# Mutating a minibinder against a YrhB domain-containing protein

Target, a YrhB domain-containing protein from Burkholderiaceae, or possibly one domain of it: MTVITLTAAIEIAENYLNESVRTSYNSPEDDRWVVSTEKIVDCGECWLFHYQSALYLSTGDPVYLLAGNLPLRVSKAGAVLGFGEHDSA

Starting design, a 65-residue minibinder: SYTIRNVAKDAYELYGDEAITNEEVLRDFVKEQFEISGLSEEEFERDWPKVRELIIKTIRELYGN

Predicted starting complex, target first:
């Protein structure tokens, strides 16, 4: 089993969020969704990535705020596993 | 629920008019959404007045006349 770096996993997560998820929402063209690097959870076989709107983080304007969004799960091999809190230790 | 629009929709589908008329109902729901997103209690308290106003406006735009 090849374990990718955390930096690579973050890049995979952000690419997926912005290319496959954000595009299905009425999100401003100049916004980006970014991983909250201080809130990363290592669940053993995966990482859990909480994420937020870059515009919300920079402006504080709640129109950009993401709330209720479950973290994105990325495997240690770099596969996007879907959304959800990890329920295994 | 990811966006404030989606949070507003979920709140109204769960609580109906009580989402607008009972501040505690909406506050508790939104606080839970912040927790799911990994946002702190401090961030929630800071933003709550503006977030509430936006949610109520959004509900009225979507479900009111």
């Amino acid at each position: 089993m090849t374990v990718i770096t955390l930096t690579a996993a973050i890049e995979i997560a952000e690419n997926y969020l912005n290319e496959s998820v954000r595009t299905s929402y009425n999100s401003p063209e100049d916004d980006r969704w970014v991983v909250s690097t201080e809130k990363i959870v290592d669940c053993g076989e995966c990482w859990l990535f909480h994420y937020q709107s870059a515009l919300y983080l920079s402006t504080g304007d709640p129109v950009y705020l993401l709330a209720g969004n479950l973290p994105l799960r990325v495997s240690k091999a770099g596969a996007v596993l879907g959304f959800g809190e990890h329920d295994s230790a | 629920s990811y966006t404030i629009r989606n949070v507003a929709k979920d709140a109204y589908e769960l609580y109906g008019d009580e989402a607008i008329t009972n501040e505690e109902v909406l506050r508790d729901f939104v606080k839970e959404q912040f927790e799911i997103s990994g946002l702190s209690e401090e961030e929630f308290e800071r933003d709550w007045p503006k977030v509430r106003e936006l949610i109520i406006k959004t509900i009225r735009e979507l479900y009111g006349n």

The site centred on a target loop running from L65 to P71, bordered by target residues including Y25, W33, K39, H50 and Y56. The binder laid its third helix along this loop. Its N-terminal segment reached target Y25 and W33, while its fourth helix met target K39, Y56 and P62.

All structures and outcomes described here were computed by a model, not measured. Each design was made from the running best, and mutated positions always refer to the binder.

## 1. Positions 5, 33 and 37

The first design combined R to E at position 5, Q to H at position 33 and S to A at position 37. R5, in the first helix, had no lasting target contact. In the third helix, Q33 lay against target A67 and G68, while S37 hydrogen-bonded to target G68, N69 and, through its backbone, H50.

Predicted affinity rose, and all three mutations entered the running best. E5 stayed off the target, and H33 preserved glutamine's contacts, including a backbone hydrogen bond to target G68. A37 kept the H50 bond but traded the others for packing against target A67, and binder S1 gained a hydrogen bond to target Y51. A methyl group may suit this niche better than a hydroxyl, though no mutation was tested alone.

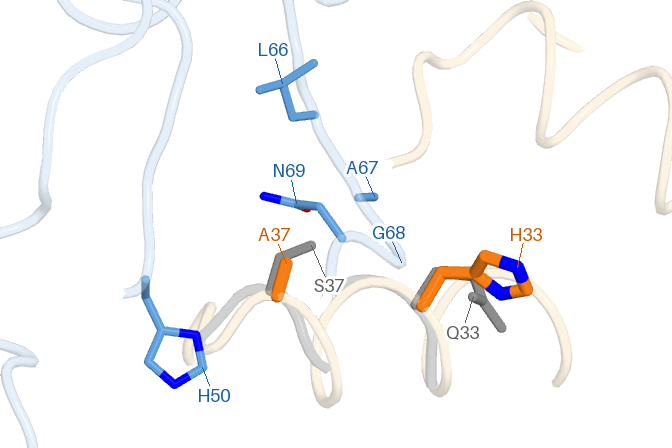
Binder S37A and Q33H, with old side chains gray, new ones orange, and target H50 and L66 to N69 blue. Throughout, dashed lines are the polar contacts of just the one model drawn; some don't hold up in repeat predictions, and the text doesn't count them.

## 2. Positions 37, 50 and 51

A to S at position 37 accompanied K to A at position 50 and V to L at position 51, both in the fourth helix. A37 had contacted target H50 and A67, K50 had rested on target P62, and V51 had grazed target P62 and L65.

The design was predicted to bind much more weakly. S37 recovered its hydrogen bonds and L51 settled against target L65, but A50 scarcely reached P62. Lost packing at positions 37 and 50 may have outweighed the gains.

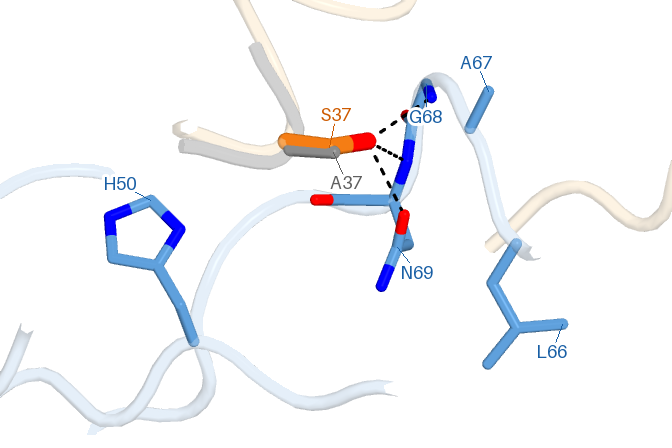
Binder A37S beside target H50 and L66 to N69.

## 3. Position 38

G to Y at position 38 altered the loop after the third helix, where the glycine backbone hydrogen-bonded to target K39.

Predicted affinity fell sharply, and the binder could not be placed with confidence. Glycine permits close approach and unusual backbone angles, either of which tyrosine might have prevented.

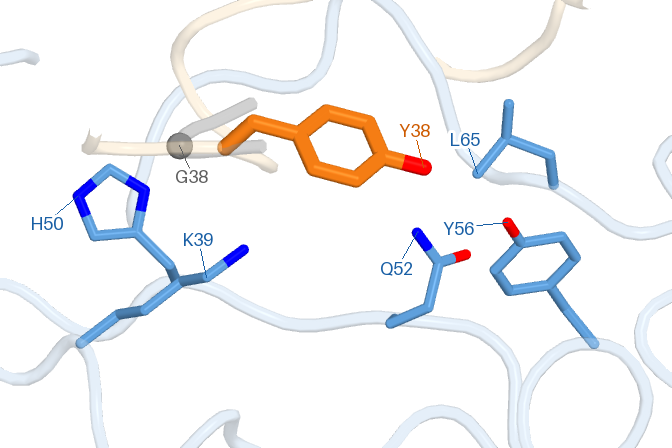
Binder G38Y with target K39, H50, Q52 and Y56.

## 4. Position 37

A to T at position 37 replaced the methyl group resting on target A67.

The design came out far behind in the prediction, with no reliable binding arrangement. Threonine branches next to the backbone and probably needed more room than the target loop allowed.

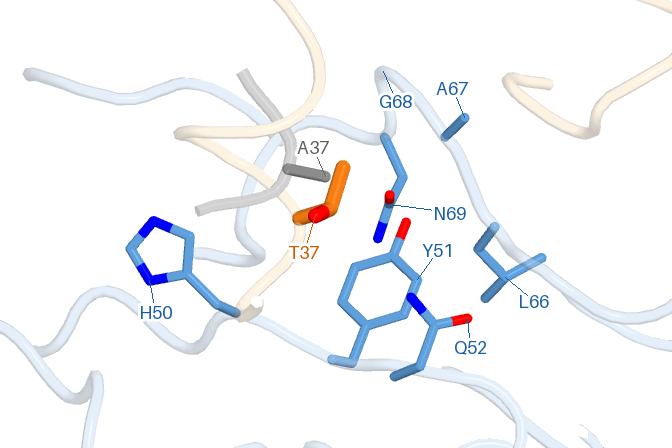
Binder A37T among target H50 to Q52 and L66 to N69.

## 5. Positions 34, 36 and 43

This design carried F to I at position 34, I to L at position 36 and E to Q at position 43. F34 had covered target L65 and A67, I36 had pressed on target G68 and L70, and E43 had formed a salt bridge with target K39.

It was predicted to bind far worse. I34 retained only L65, L36 merely brushed the target, and Q43 lost the salt bridge. Binder Y2 and L39 gained contacts while S1 lost some. Looser packing and the missing charge pair may both have contributed.

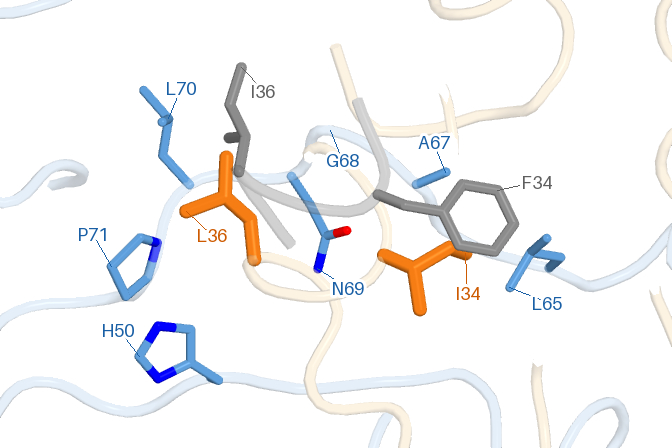
Binder I36L and F34I against target L65, A67, G68 and L70.

## 6. Positions 2, 36 and 39

Y to N at position 2 joined I to Y at position 36 and L to G at position 39. Y2 had shared a backbone hydrogen bond with target A67 and touched G68. I36 had met target G68 and L70, and L39 had skimmed target K39, Q52, L65 and L66.

Predicted affinity fell steeply, and no dependable complex emerged. Added bulk at position 36 or its removal at the other two could have been responsible.

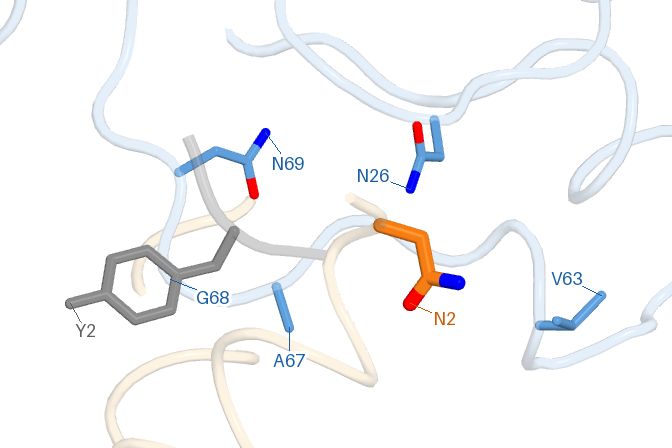
Binder Y2N, overlaid on the earlier design's pose, near target A67 to N69.

## 7. Positions 1, 38 and 47

The mutations were S to L at position 1, G to L at position 38 and D to K at position 47. S1 had contacted target Y25, W33 and Y51, while G38 and D47 had hydrogen-bonded to target K39 and Y56, respectively.

Much weaker binding was predicted, with the binder's placement uncertain. Losing G38 may have sufficed, as in design 3, although the other mutations could have added to the cost.

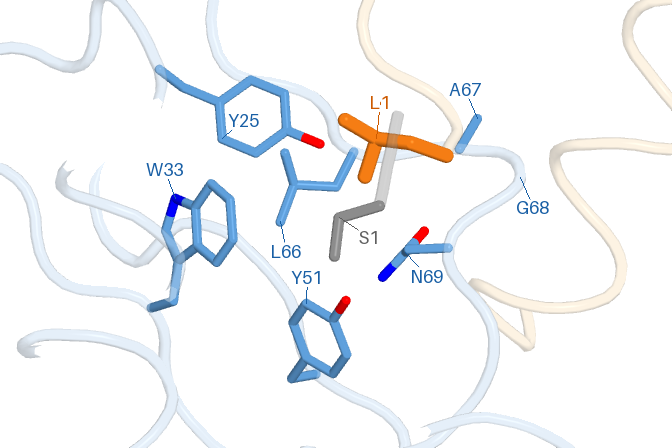
Binder S1L, overlaid on the earlier design's pose, near target Y25, W33 and Y51.

## 8. Position 37

A to Y at position 37 put an aromatic ring where alanine had met target H50 and A67.

The prediction put this design far behind and offered no trustworthy pose. The ring probably could not fit between the binder helix and the target loop.

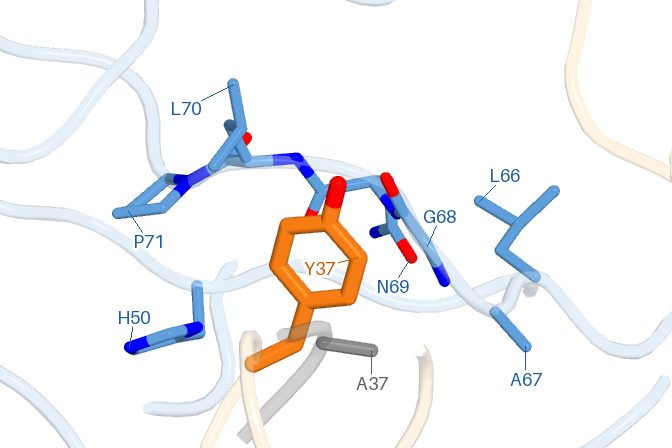
Binder A37Y, overlaid on the earlier design's pose, with target H50 and L66 to P71.

## 9. Positions 36, 38 and 40

I to S at position 36 came with G to E at position 38 and S to D at position 40. I36 had lain on target G68 and L70, and G38 had bonded to target K39, which S40 only grazed.

Predicted affinity dropped heavily, leaving the binding geometry unresolved. Any attraction between the new carboxylates and target K39 apparently could not offset losing both glycine and a hydrophobic contact.

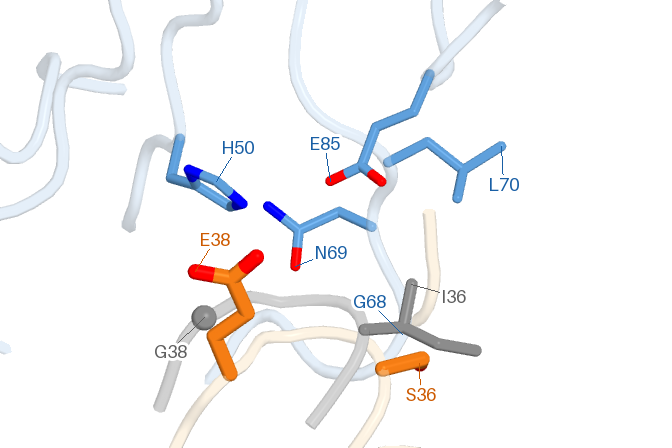
Binder I36S and G38E with target H50, G68 to L70 and E85.

## 10. Positions 3, 36 and 46

This design combined T to Q at position 3, I to V at position 36 and R to L at position 46. T3 had touched target Y25, I36 had covered target G68 and L70, and R46 had hydrogen-bonded to target Y56.

It was predicted to bind much worse. Q3 and V36 kept the same partners, but L46 had none. Binder S1 lost its packing with target Y25 and its bond to Y51, and binder I4 left target L65. Several small losses may have accumulated, though the contacts did not single out a cause.

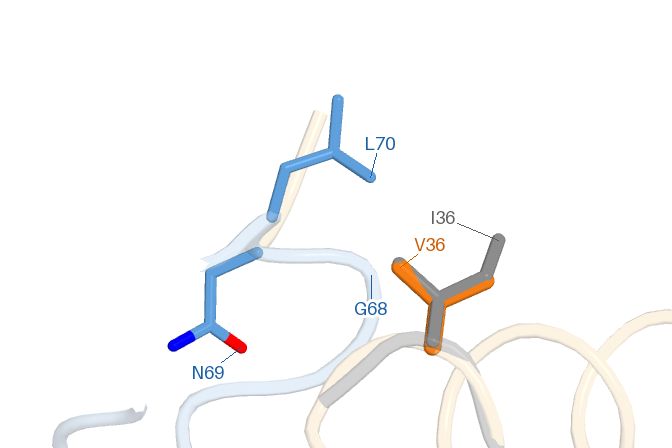
Binder I36V against target G68, N69 and L70.

## 11. Positions 4, 36 and 37

I to T at position 4 was combined with I to V at position 36 and A to P at position 37. All three old residues had leaned on the target loop: I4 on L65, I36 on G68 and L70, and A37 on A67.

A large fall in predicted affinity followed, without a credible pose. Proline may have distorted the end of the third helix, but its effect was not isolated.

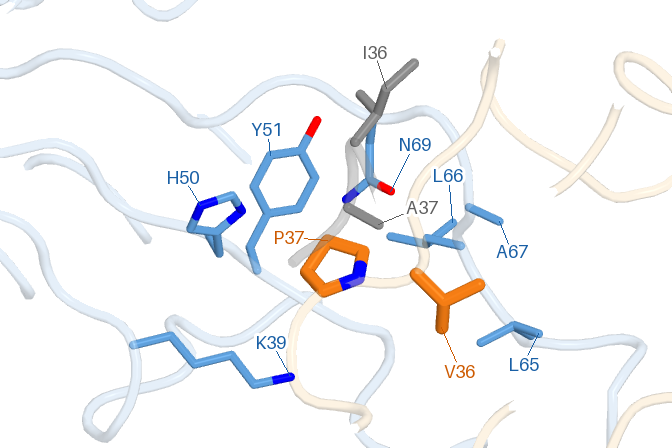
Binder A37P and I36V, overlaid on the earlier design's pose, near target H50, A67 and N69.

## 12. Position 37

A to L at position 37 enlarged the nonpolar side chain facing target A67.

The design was predicted to bind far more weakly and found no well-defined seat. Since leucine is nonpolar like alanine, size was the likely obstacle.

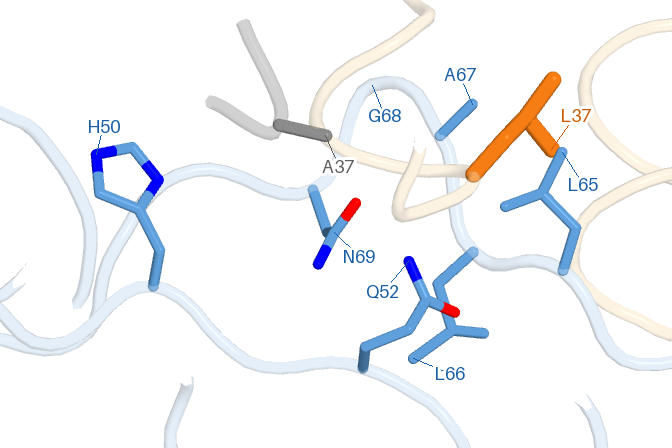
Binder A37L, overlaid on the earlier design's pose, with target H50, Q52 and L65 to N69.

## 13. Position 46

R to Y at position 46 replaced the fourth-helix arginine that hydrogen-bonded to target Y56.

Predicted affinity was about unchanged, and the running best stood. Y46 made no persistent contact, and binder S1 and T3 no longer packed against target Y25. The arginine's bond appeared to contribute little, perhaps because water competed for it.

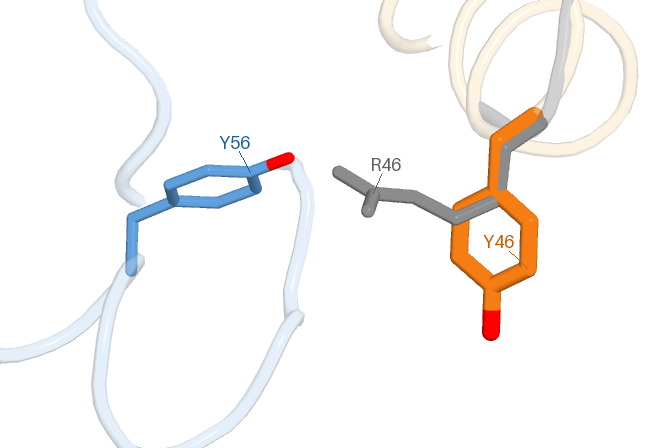
Binder R46Y beside target Y56.

## 14. Position 37

A to V at position 37 added two methyl groups to the residue nestled against target A67.

Predicted binding was far worse, and the interface could not be modelled reliably. Valine resembles threonine without the hydroxyl, so their shared outcome pointed to crowding rather than polarity.

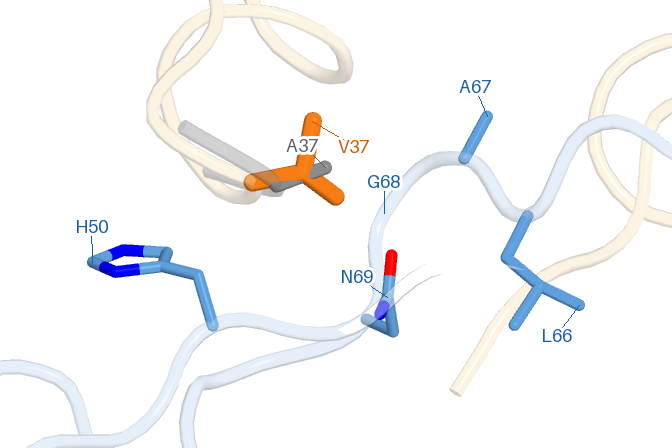
Binder A37V with target H50 and L66 to N69.

## 15. Position 46

R to Q at position 46 exchanged a charged partner of target Y56 for a shorter, neutral amide.

The design came out roughly level in the prediction and was not carried forward. Q46 had no stable partner, again suggesting that this bond was dispensable and that its loss alone did not explain design 10.

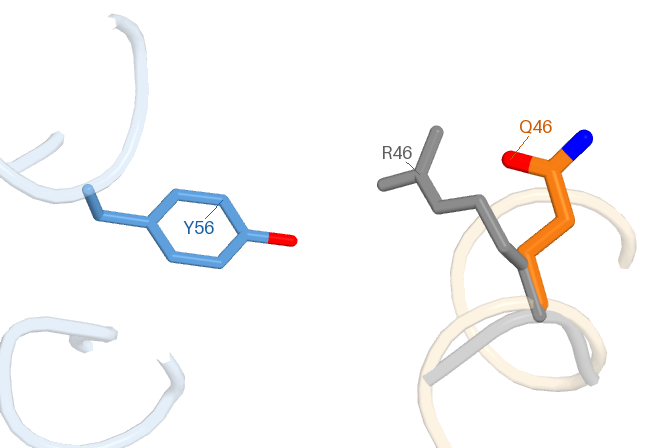
Binder R46Q beside target Y56.

## 16. Position 1

S to N at position 1 changed a residue that had hydrogen-bonded to target Y25 and Y51 and rested against target Y25 and W33.

Predicted affinity hardly moved, so the running best kept serine. N1 retained only packing with target Y25, a contact that binder T3 lost, while binder Y2 gained one with target N69. The serine's hydrogen bonds seemed to be worth little.

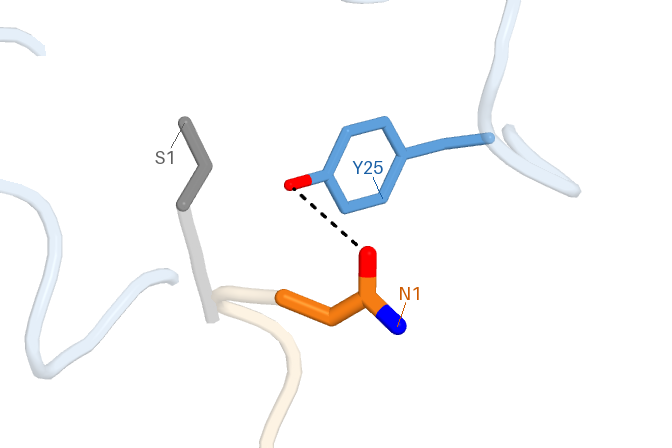
Binder S1N near target Y25, with the old binder overlaid on the new pose.

## 17. Positions 1, 37 and 43

S to A at position 1 accompanied A to K at position 37 and E to Y at position 43. S1 had met target Y25, W33 and Y51, A37 had met target H50 and A67, and E43 had paired with target K39.

The design fell far behind in the prediction, with no convincing complex. Lysine was probably too large for position 37, and removing the salt bridge may have compounded the loss.

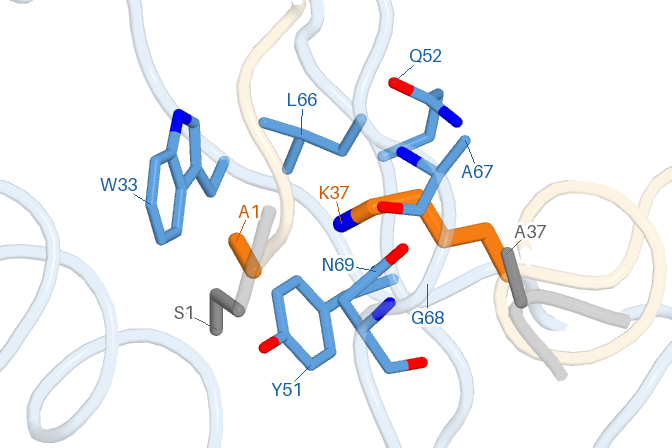
Binder S1A and A37K, overlaid on the earlier design's pose, near target W33, Y51 and L66 to N69.

## 18. Position 2

Y to M at position 2 replaced the N-terminal loop residue that touched target G68 and shared a backbone hydrogen bond with target A67.

The design was predicted to bind more tightly and became the running best. M2 kept the backbone bond and nestled among target Y25, W33, Y51 and N69, while binder S1 gave up its contacts with target Y25 and Y51. Flexible, polarizable methionine probably filled this aromatic pocket better than the neighbouring serine had.

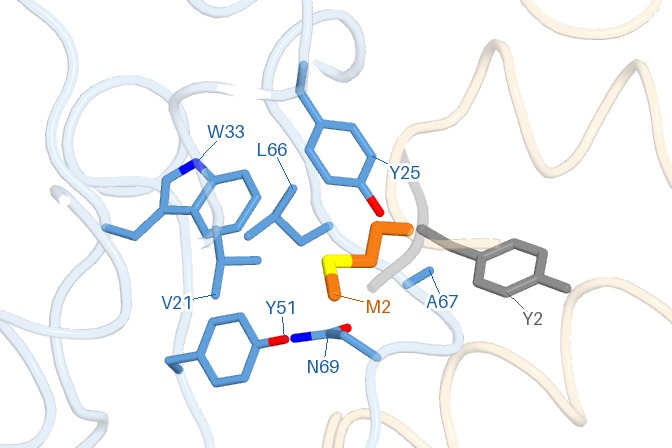
Binder Y2M among target Y25, W33, Y51, A67 and N69.

## The overall best design

Design 18 was the overall best: SMTIENVAKDAYELYGDEAITNEEVLRDFVKEHFEIAGLSEEEFERDWPKVRELIIKTIRELYGN

It carried M2, E5, H33 and A37, had a confidently modelled interface, and was predicted to bind far better than the starting design.

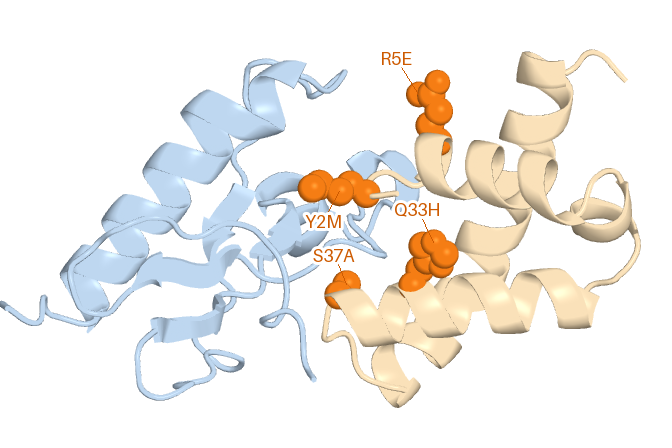
The final complex, with the target pale blue, the binder pale orange and side chains that differ from the start as orange spheres.

## What this target wants from a binder

The predictions favored a close fit to the target's L65 to L70 loop, held by backbone hydrogen bonds from binder positions 2 and 33. Beside these, they favored alanine at position 37 and glycine at 38, whose backbones bonded to target H50 and K39. Methionine was preferred to tyrosine at position 2, facing the target's aromatic pocket.

Hydrophobic binder residues I4, F34 and I36 and acidic E43 also appeared worth keeping, although they were changed only alongside other mutations. Positions 1 and 46 tolerated the single mutations tried.

The changes to avoid were anything larger than serine at position 37 and replacement of G38: every design carrying either was predicted to bind far more weakly.